# Designing a minibinder for a bacterial helical domain protein

The surface covered by this binder combines aromatic side chains, several arginines and a small polar patch, spread over neighboring helices and loops. It belongs to a bacterial tetratricopeptide-like helical domain-containing protein, and the binder is a helical miniprotein of 64 residues. All structures and outcomes here are computed predictions, and none has been tested by experiment.

Target sequence: MKADDVLEFWFQQCRPWQWFRRRDSFDALVRERFGEAVERALTGDLNHWSCAPSSGLALVLLLDQFPRQIWRGESKAFAGDPQALQLSLEALERGWIAAESQRPRRQFWLMPQLHSEDISVVRAVIPLLERHVDEATANVACRHLAELERFGRYLGRNLALARMSSPEETAFLNAGPGSRSGFASPPQSISPVENAGDGHGPAGAKPHRGVAGAEANGSAR

Starting binder sequence: SYEEEEKELSEGEWDDDMVEETLLTIIEGVDKSPDKEHAKKVLKVFVKVMKKKGLYTKKMEALL

In the starting design, the binder's first helix and the following loop lie against target Arg15, Trp17, Arg21 and Arg23. Its second helix crosses target Pro16, Trp19 and Phe20 and reaches Arg103, Asp134 and Arg143, while its third helix also meets target Arg15 and Trp17. Each variant is made from the running best, initially this design, and compared with it.

## The first helix and its loop

The first variant, W14Y, ranks lower than the starting design. Binder Trp14 sits in the loop and rests against target Trp17 and Arg21. Tyrosine offers a smaller ring, but the model cannot place this variant reliably, so the contacts do not establish a cause. Tryptophan stays.

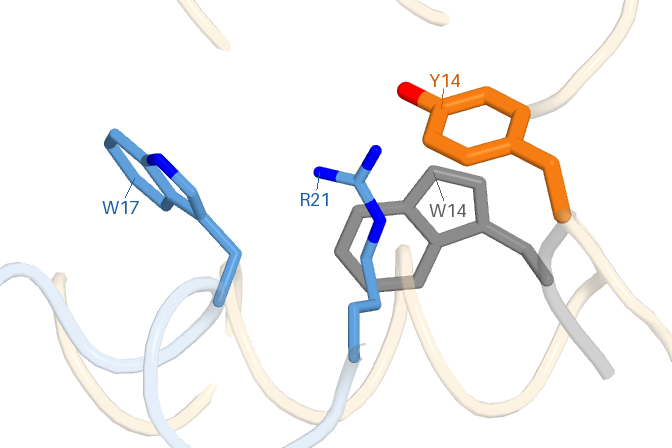
W14Y laid onto the earlier pose near target Trp17 and Arg21, with the old side chain in gray, the new one in orange and target residues in blue. Only one of the repeated predictions is pictured each time, with dashes for its possible hydrogen bonds; a bond that most other predictions lack is treated as absent in the text.

With E5D, predicted binding is weaker. Binder Glu5, in the first helix, touches target Trp17 and forms a salt bridge with target Arg15. Aspartate keeps the charge but is one methylene shorter, so it may reach this surface less well. That remains an inference, since the variant's pose is uncertain, and the substitution is dropped.

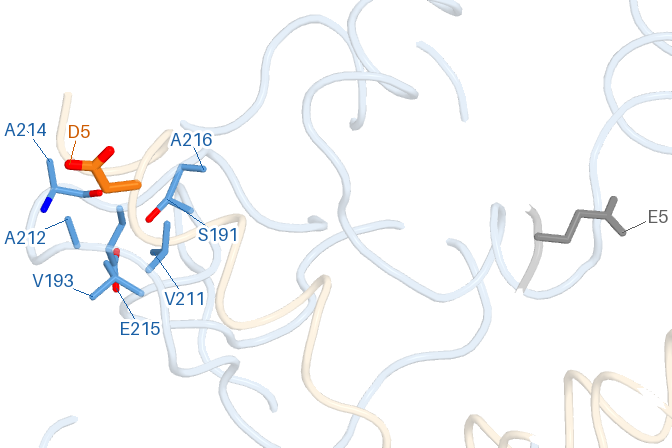
E5D laid onto the earlier pose, with target residues including Ser191, Val193, Val211 and Glu215.

## The face of the second helix

T22F together with K32Y is disfavored by the calculation. Binder Thr22 fits against target Pro16, Trp17 and Phe20, while binder Lys32 donates a hydrogen bond to the backbone of target Ser101. Phenylalanine may be too bulky for the threonine's place, but no dependable pose emerges and neither substitution is tried alone. The starting design remains the running best.

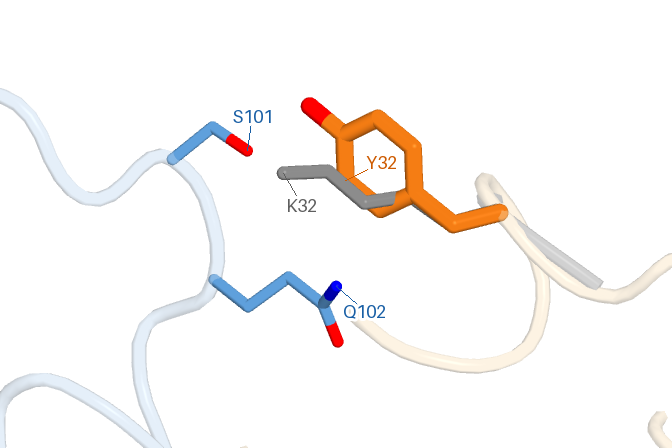
K32Y laid onto the earlier pose beside target Ser101 and Gln102.

The variant combining E21N and L24I ranks far higher. Binder Glu21 contacts target Phe20 and Ala136 and hydrogen bonds to Thr137, but it also holds a negative charge close to target Asp134. The neutral Asn21 instead hydrogen bonds to target Gln107, Asp134 and Thr137. An amide can both donate and accept hydrogen bonds, so it plausibly satisfies this polar patch while relieving the repulsion.

Binder Ile24 keeps the leucine's contact with target Asp134 and adds one with Arg103. The pose shifts, giving binder Asp15 a salt bridge to target Arg143 and taking binder Phe46 off target Trp17. The gain cannot be divided between the two substitutions, and both pass into the new running best.

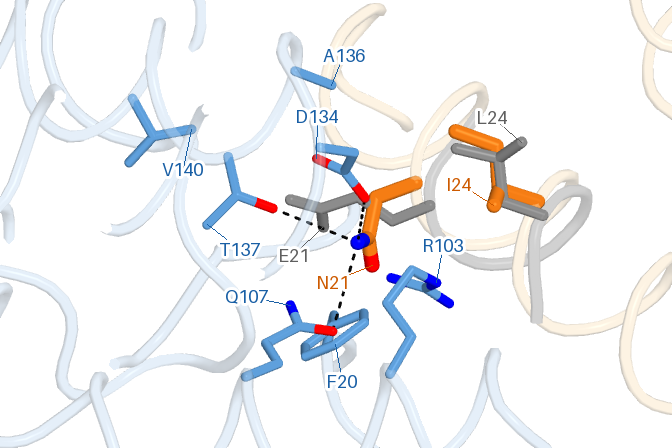
E21N and L24I among target Phe20, Arg103, Gln107, Asp134 and Thr137.

## Around target Arg103 and back at the loop

E28H is expected to give a much weaker binder. Binder Glu28, in the second helix, lies against target Arg103 and forms a salt bridge with it. Histidine, usually uncharged, keeps the contact without the bridge. The binder also moves, gaining contacts through Glu8 and Glu11 but losing others, including the bond from its Asn21 to target Gln107. Both the lost charge pair and the movement may contribute, and Glu28 is retained.

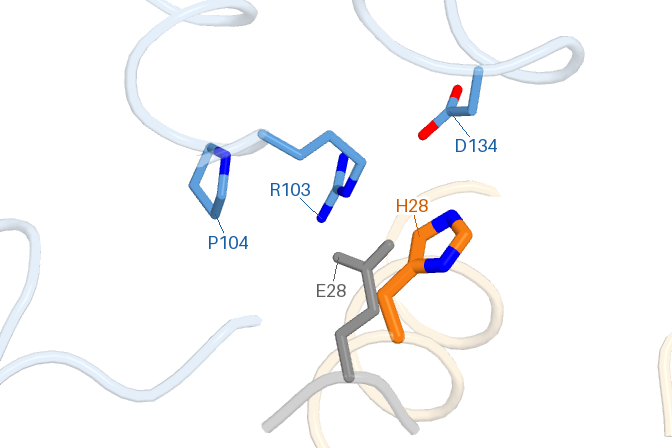
E28H beside target Arg103, Pro104 and Asp134.

A variant carrying E13S and W14A is far less likely to bind, by the model. In the binder's loop, Glu13 only grazes target Arg21, whereas Trp14 lies against both target Trp17 and Arg21. The variant has no well-defined placement. Loss of the large ring is the likelier cause, although the paired change cannot prove it, and neither substitution is kept.

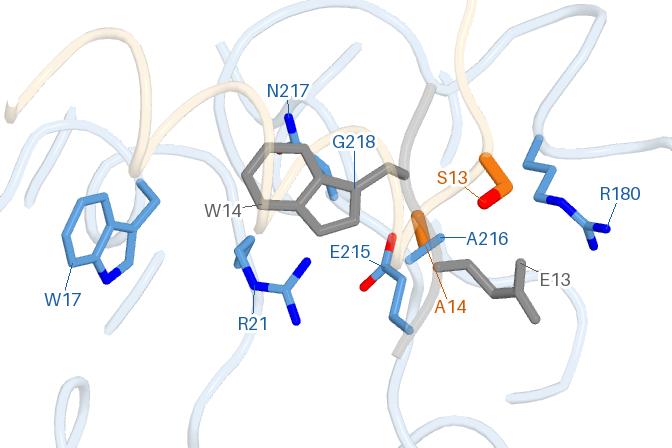
E13S and W14A laid onto the earlier pose, with target residues including Trp17 and Arg21.

E28R ranks far lower than the running best. The new arginine still touches target Arg103, but two positive charges now sit together where binder Glu28 made a salt bridge, which suggests repulsion. As with histidine, the pose shifts and binder Asn21 loses target Gln107, while binder Asp15 loses target Arg143. New contacts around the binder's loop apparently fail to compensate, so glutamate stays.

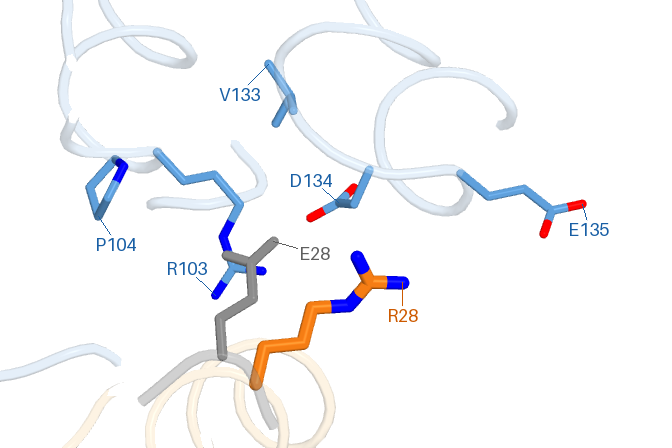
E28R near target Arg103, Pro104, Asp134 and Glu135.

With D17W and E28Y together, predicted binding is about unchanged. Binder Asp17, early in the second helix, touches target Ala136 and Val140 and forms a salt bridge with Arg143. Tryptophan gives up the bridge, keeps the other contacts, and adds one with target Phe20 and a hydrogen bond to Thr137.

Binder Tyr28 likewise gives up a salt bridge, but spreads over target Gln102, Arg103 and Pro104 and hydrogen bonds to the Ser101 backbone. In the shifted pose, broader packing may replace the charge pairs, or one substitution may offset the other. The running best stays as it is.

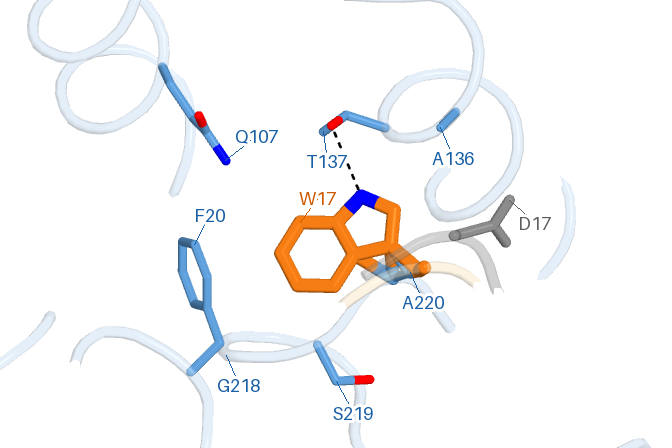
D17W with target residues including Phe20, Gln107, Ala136 and Thr137.

The calculation strongly disfavors W14E. A flexible acid replaces the binder ring that covers target Trp17 and Arg21, and the model finds no convincing arrangement for the complex. Although glutamate could in principle pair with the arginine, this site seems to prefer a flat aromatic surface. The substitution is discarded.

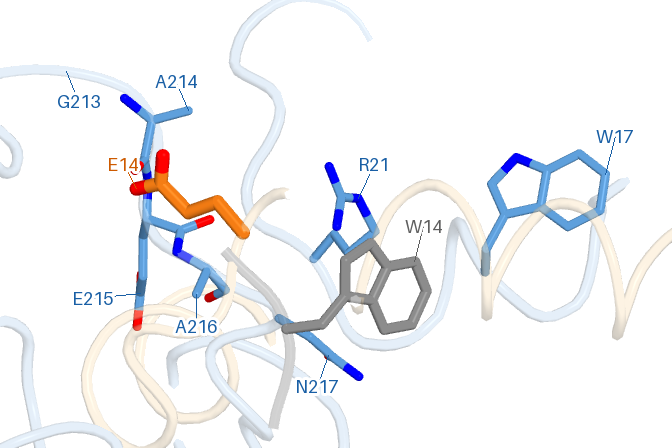
W14E laid onto the earlier pose, with target residues including Trp17 and Arg21.

T25Q makes predicted binding much weaker. Binder Thr25, midway along the second helix, nestles against target Pro16 and Trp19 and hydrogen bonds to Arg103. Threonine supplies a methyl and a hydroxyl close to the backbone, a geometry the longer glutamine probably cannot match. The variant's own contacts are uncertain, and Thr25 remains.

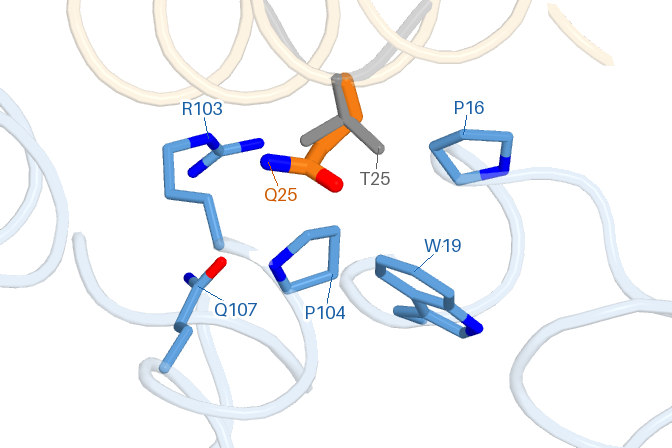
T25Q laid onto the earlier pose among target Pro16, Trp19, Arg103, Pro104 and Gln107.

## The loop and the start of the second helix

W14Y, now made alongside binder Asn21 and Ile24, ranks higher and becomes the running best. Tyrosine touches target Trp17 and Arg21 just as tryptophan does. Elsewhere, binder Glu8 gains a hydrogen bond to target Trp17 and a salt bridge to Arg21, binder Phe46 returns to target Trp17, and binder Asp15 loses its bridge to target Arg143.

The same substitution ranks lower in the starting design. Perhaps the smaller ring lets its neighbors settle closer only in the shifted pose. The value of a substitution can depend on the rest of the sequence.

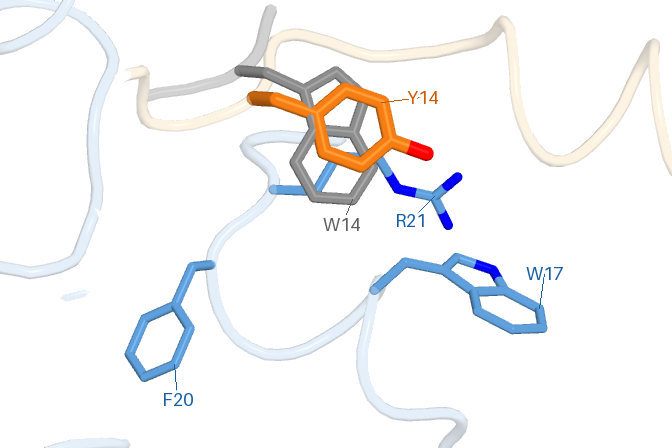
W14Y near target Trp17, Phe20 and Arg21, with the old binder laid onto the new pose.

The G12N variant is less likely to bind, by the model. Binder Gly12 only brushes the target loop from Arg21 to Arg23. Asparagine makes fuller contact with target Arg21, but binder Glu8 loses both of its newly gained interactions. The added side chain may compete for the arginine or restrict the binder's loop, and glycine is kept.

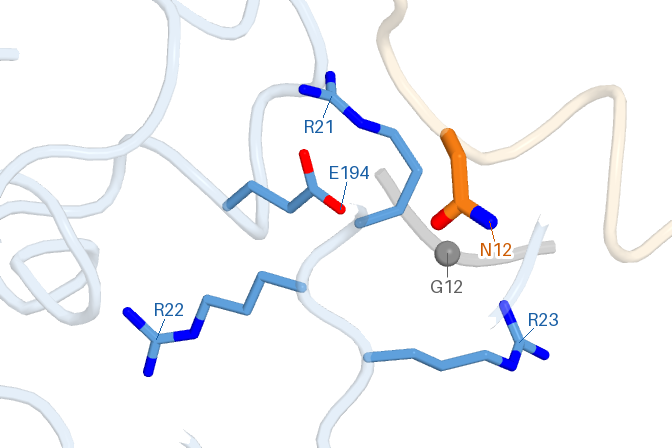
G12N beside target Arg21, Arg22, Arg23 and Glu194.

D17N ranks far lower. In the running best, binder Asp17 touches target Val140 and forms salt bridges with Arg143 and Arg209. Asparagine has nearly the same shape without the charge, and the binder can no longer be placed with confidence. The charge probably matters for a side chain this small, which lacks the extra packing that tryptophan offers in the earlier paired variant. Asp17 stays.

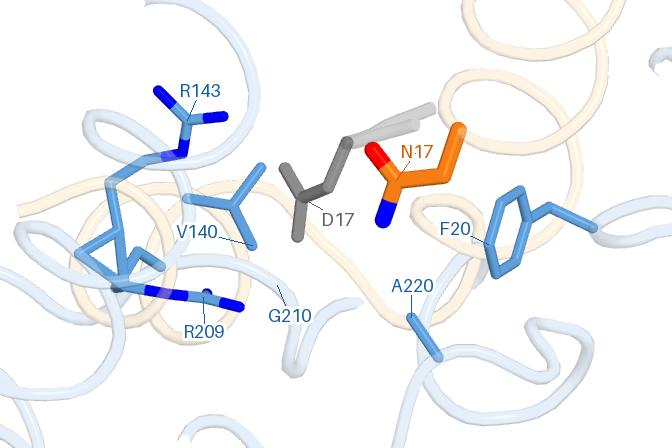
D17N laid onto the earlier pose near target Phe20, Val140, Arg143 and Arg209.

Combining Y14Q with M18W yields what is expected to be a far weaker binder. Binder Tyr14 rests on target Trp17 and Arg21, and binder Met18 on target Phe20, Val140 and Ala220. Glutamine removes the loop's ring, while tryptophan may crowd a space suited to flexible methionine. The pose is unresolved and the two effects cannot be separated, and neither substitution is carried forward.

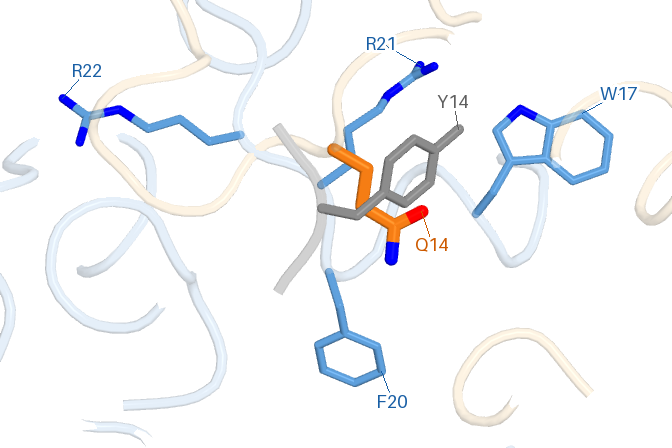
Y14Q laid onto the earlier pose beside target Trp17, Phe20, Arg21 and Arg22.

## The first helix beside target Trp17

E5L is favored by the calculation and joins the running best. By this stage binder Glu5 has no consistent target contact, so there is no longer a steady salt bridge with Arg15 to sacrifice. Leucine packs against target Trp17. Its nonpolar side chain suits a helix and probably covers the indole ring better than either glutamate or aspartate can.

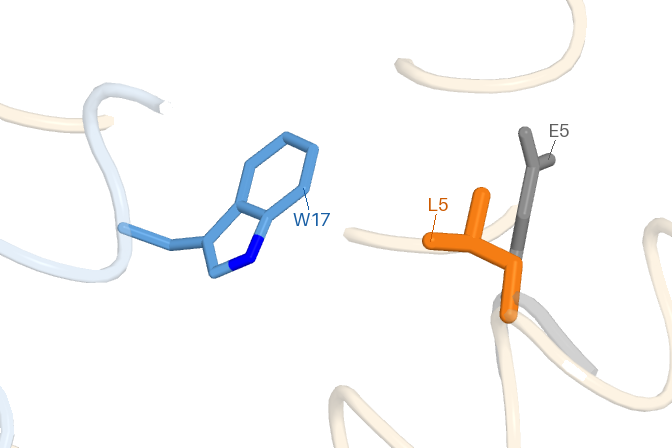
E5L next to target Trp17.

## The interface as a whole

The best design overall carries E5L, W14Y, E21N and L24I. It ranks far higher than the start, and its interface is predicted with confidence.

Final binder sequence: SYEELEKELSEGEYDDDMVENTLITIIEGVDKSPDKEHAKKVLKVFVKVMKKKGLYTKKMEALL

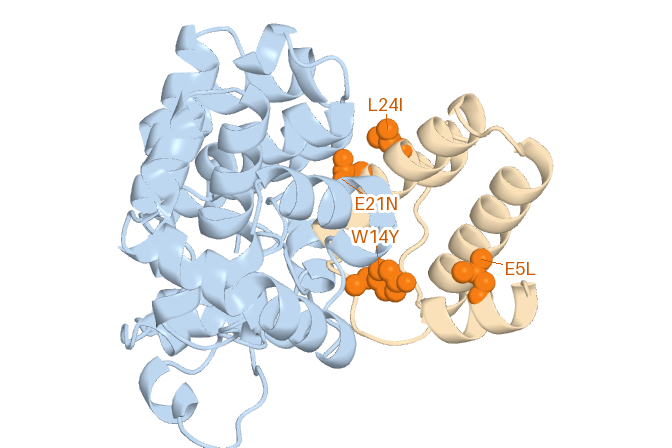
The whole final complex, with the target in pale blue, the binder in pale orange and side chains that differ from the start as orange spheres.

The predictions favor a largely nonpolar center. Binder Leu5, Leu9, Thr22, Ile26, Val42 and Phe46 surround target Trp17, binder Met18 meets target Phe20, and the compact binder Thr25 fits against target Pro16 and Trp19. Beside target Asp134, they favor a neutral hydrogen-bonding asparagine at binder position 21, tested only together with Ile24.

Around this center, the predictions favor acids facing arginines: binder Glu8 toward target Arg21 and Arg23, binder Asp17 toward target Arg143, and binder Glu28 toward target Arg103. Large aromatics at binder positions 17 and 28 are tolerated as a pair, without gain. The binder's loop does best with glycine at 12 and an aromatic ring at 14, preferably tyrosine once Asn21 and Ile24 are present. The changes the predictions advise against are removing that ring, lengthening Thr25 to glutamine, placing like charges together, and giving up the salt bridges at 17 or 28 without added packing.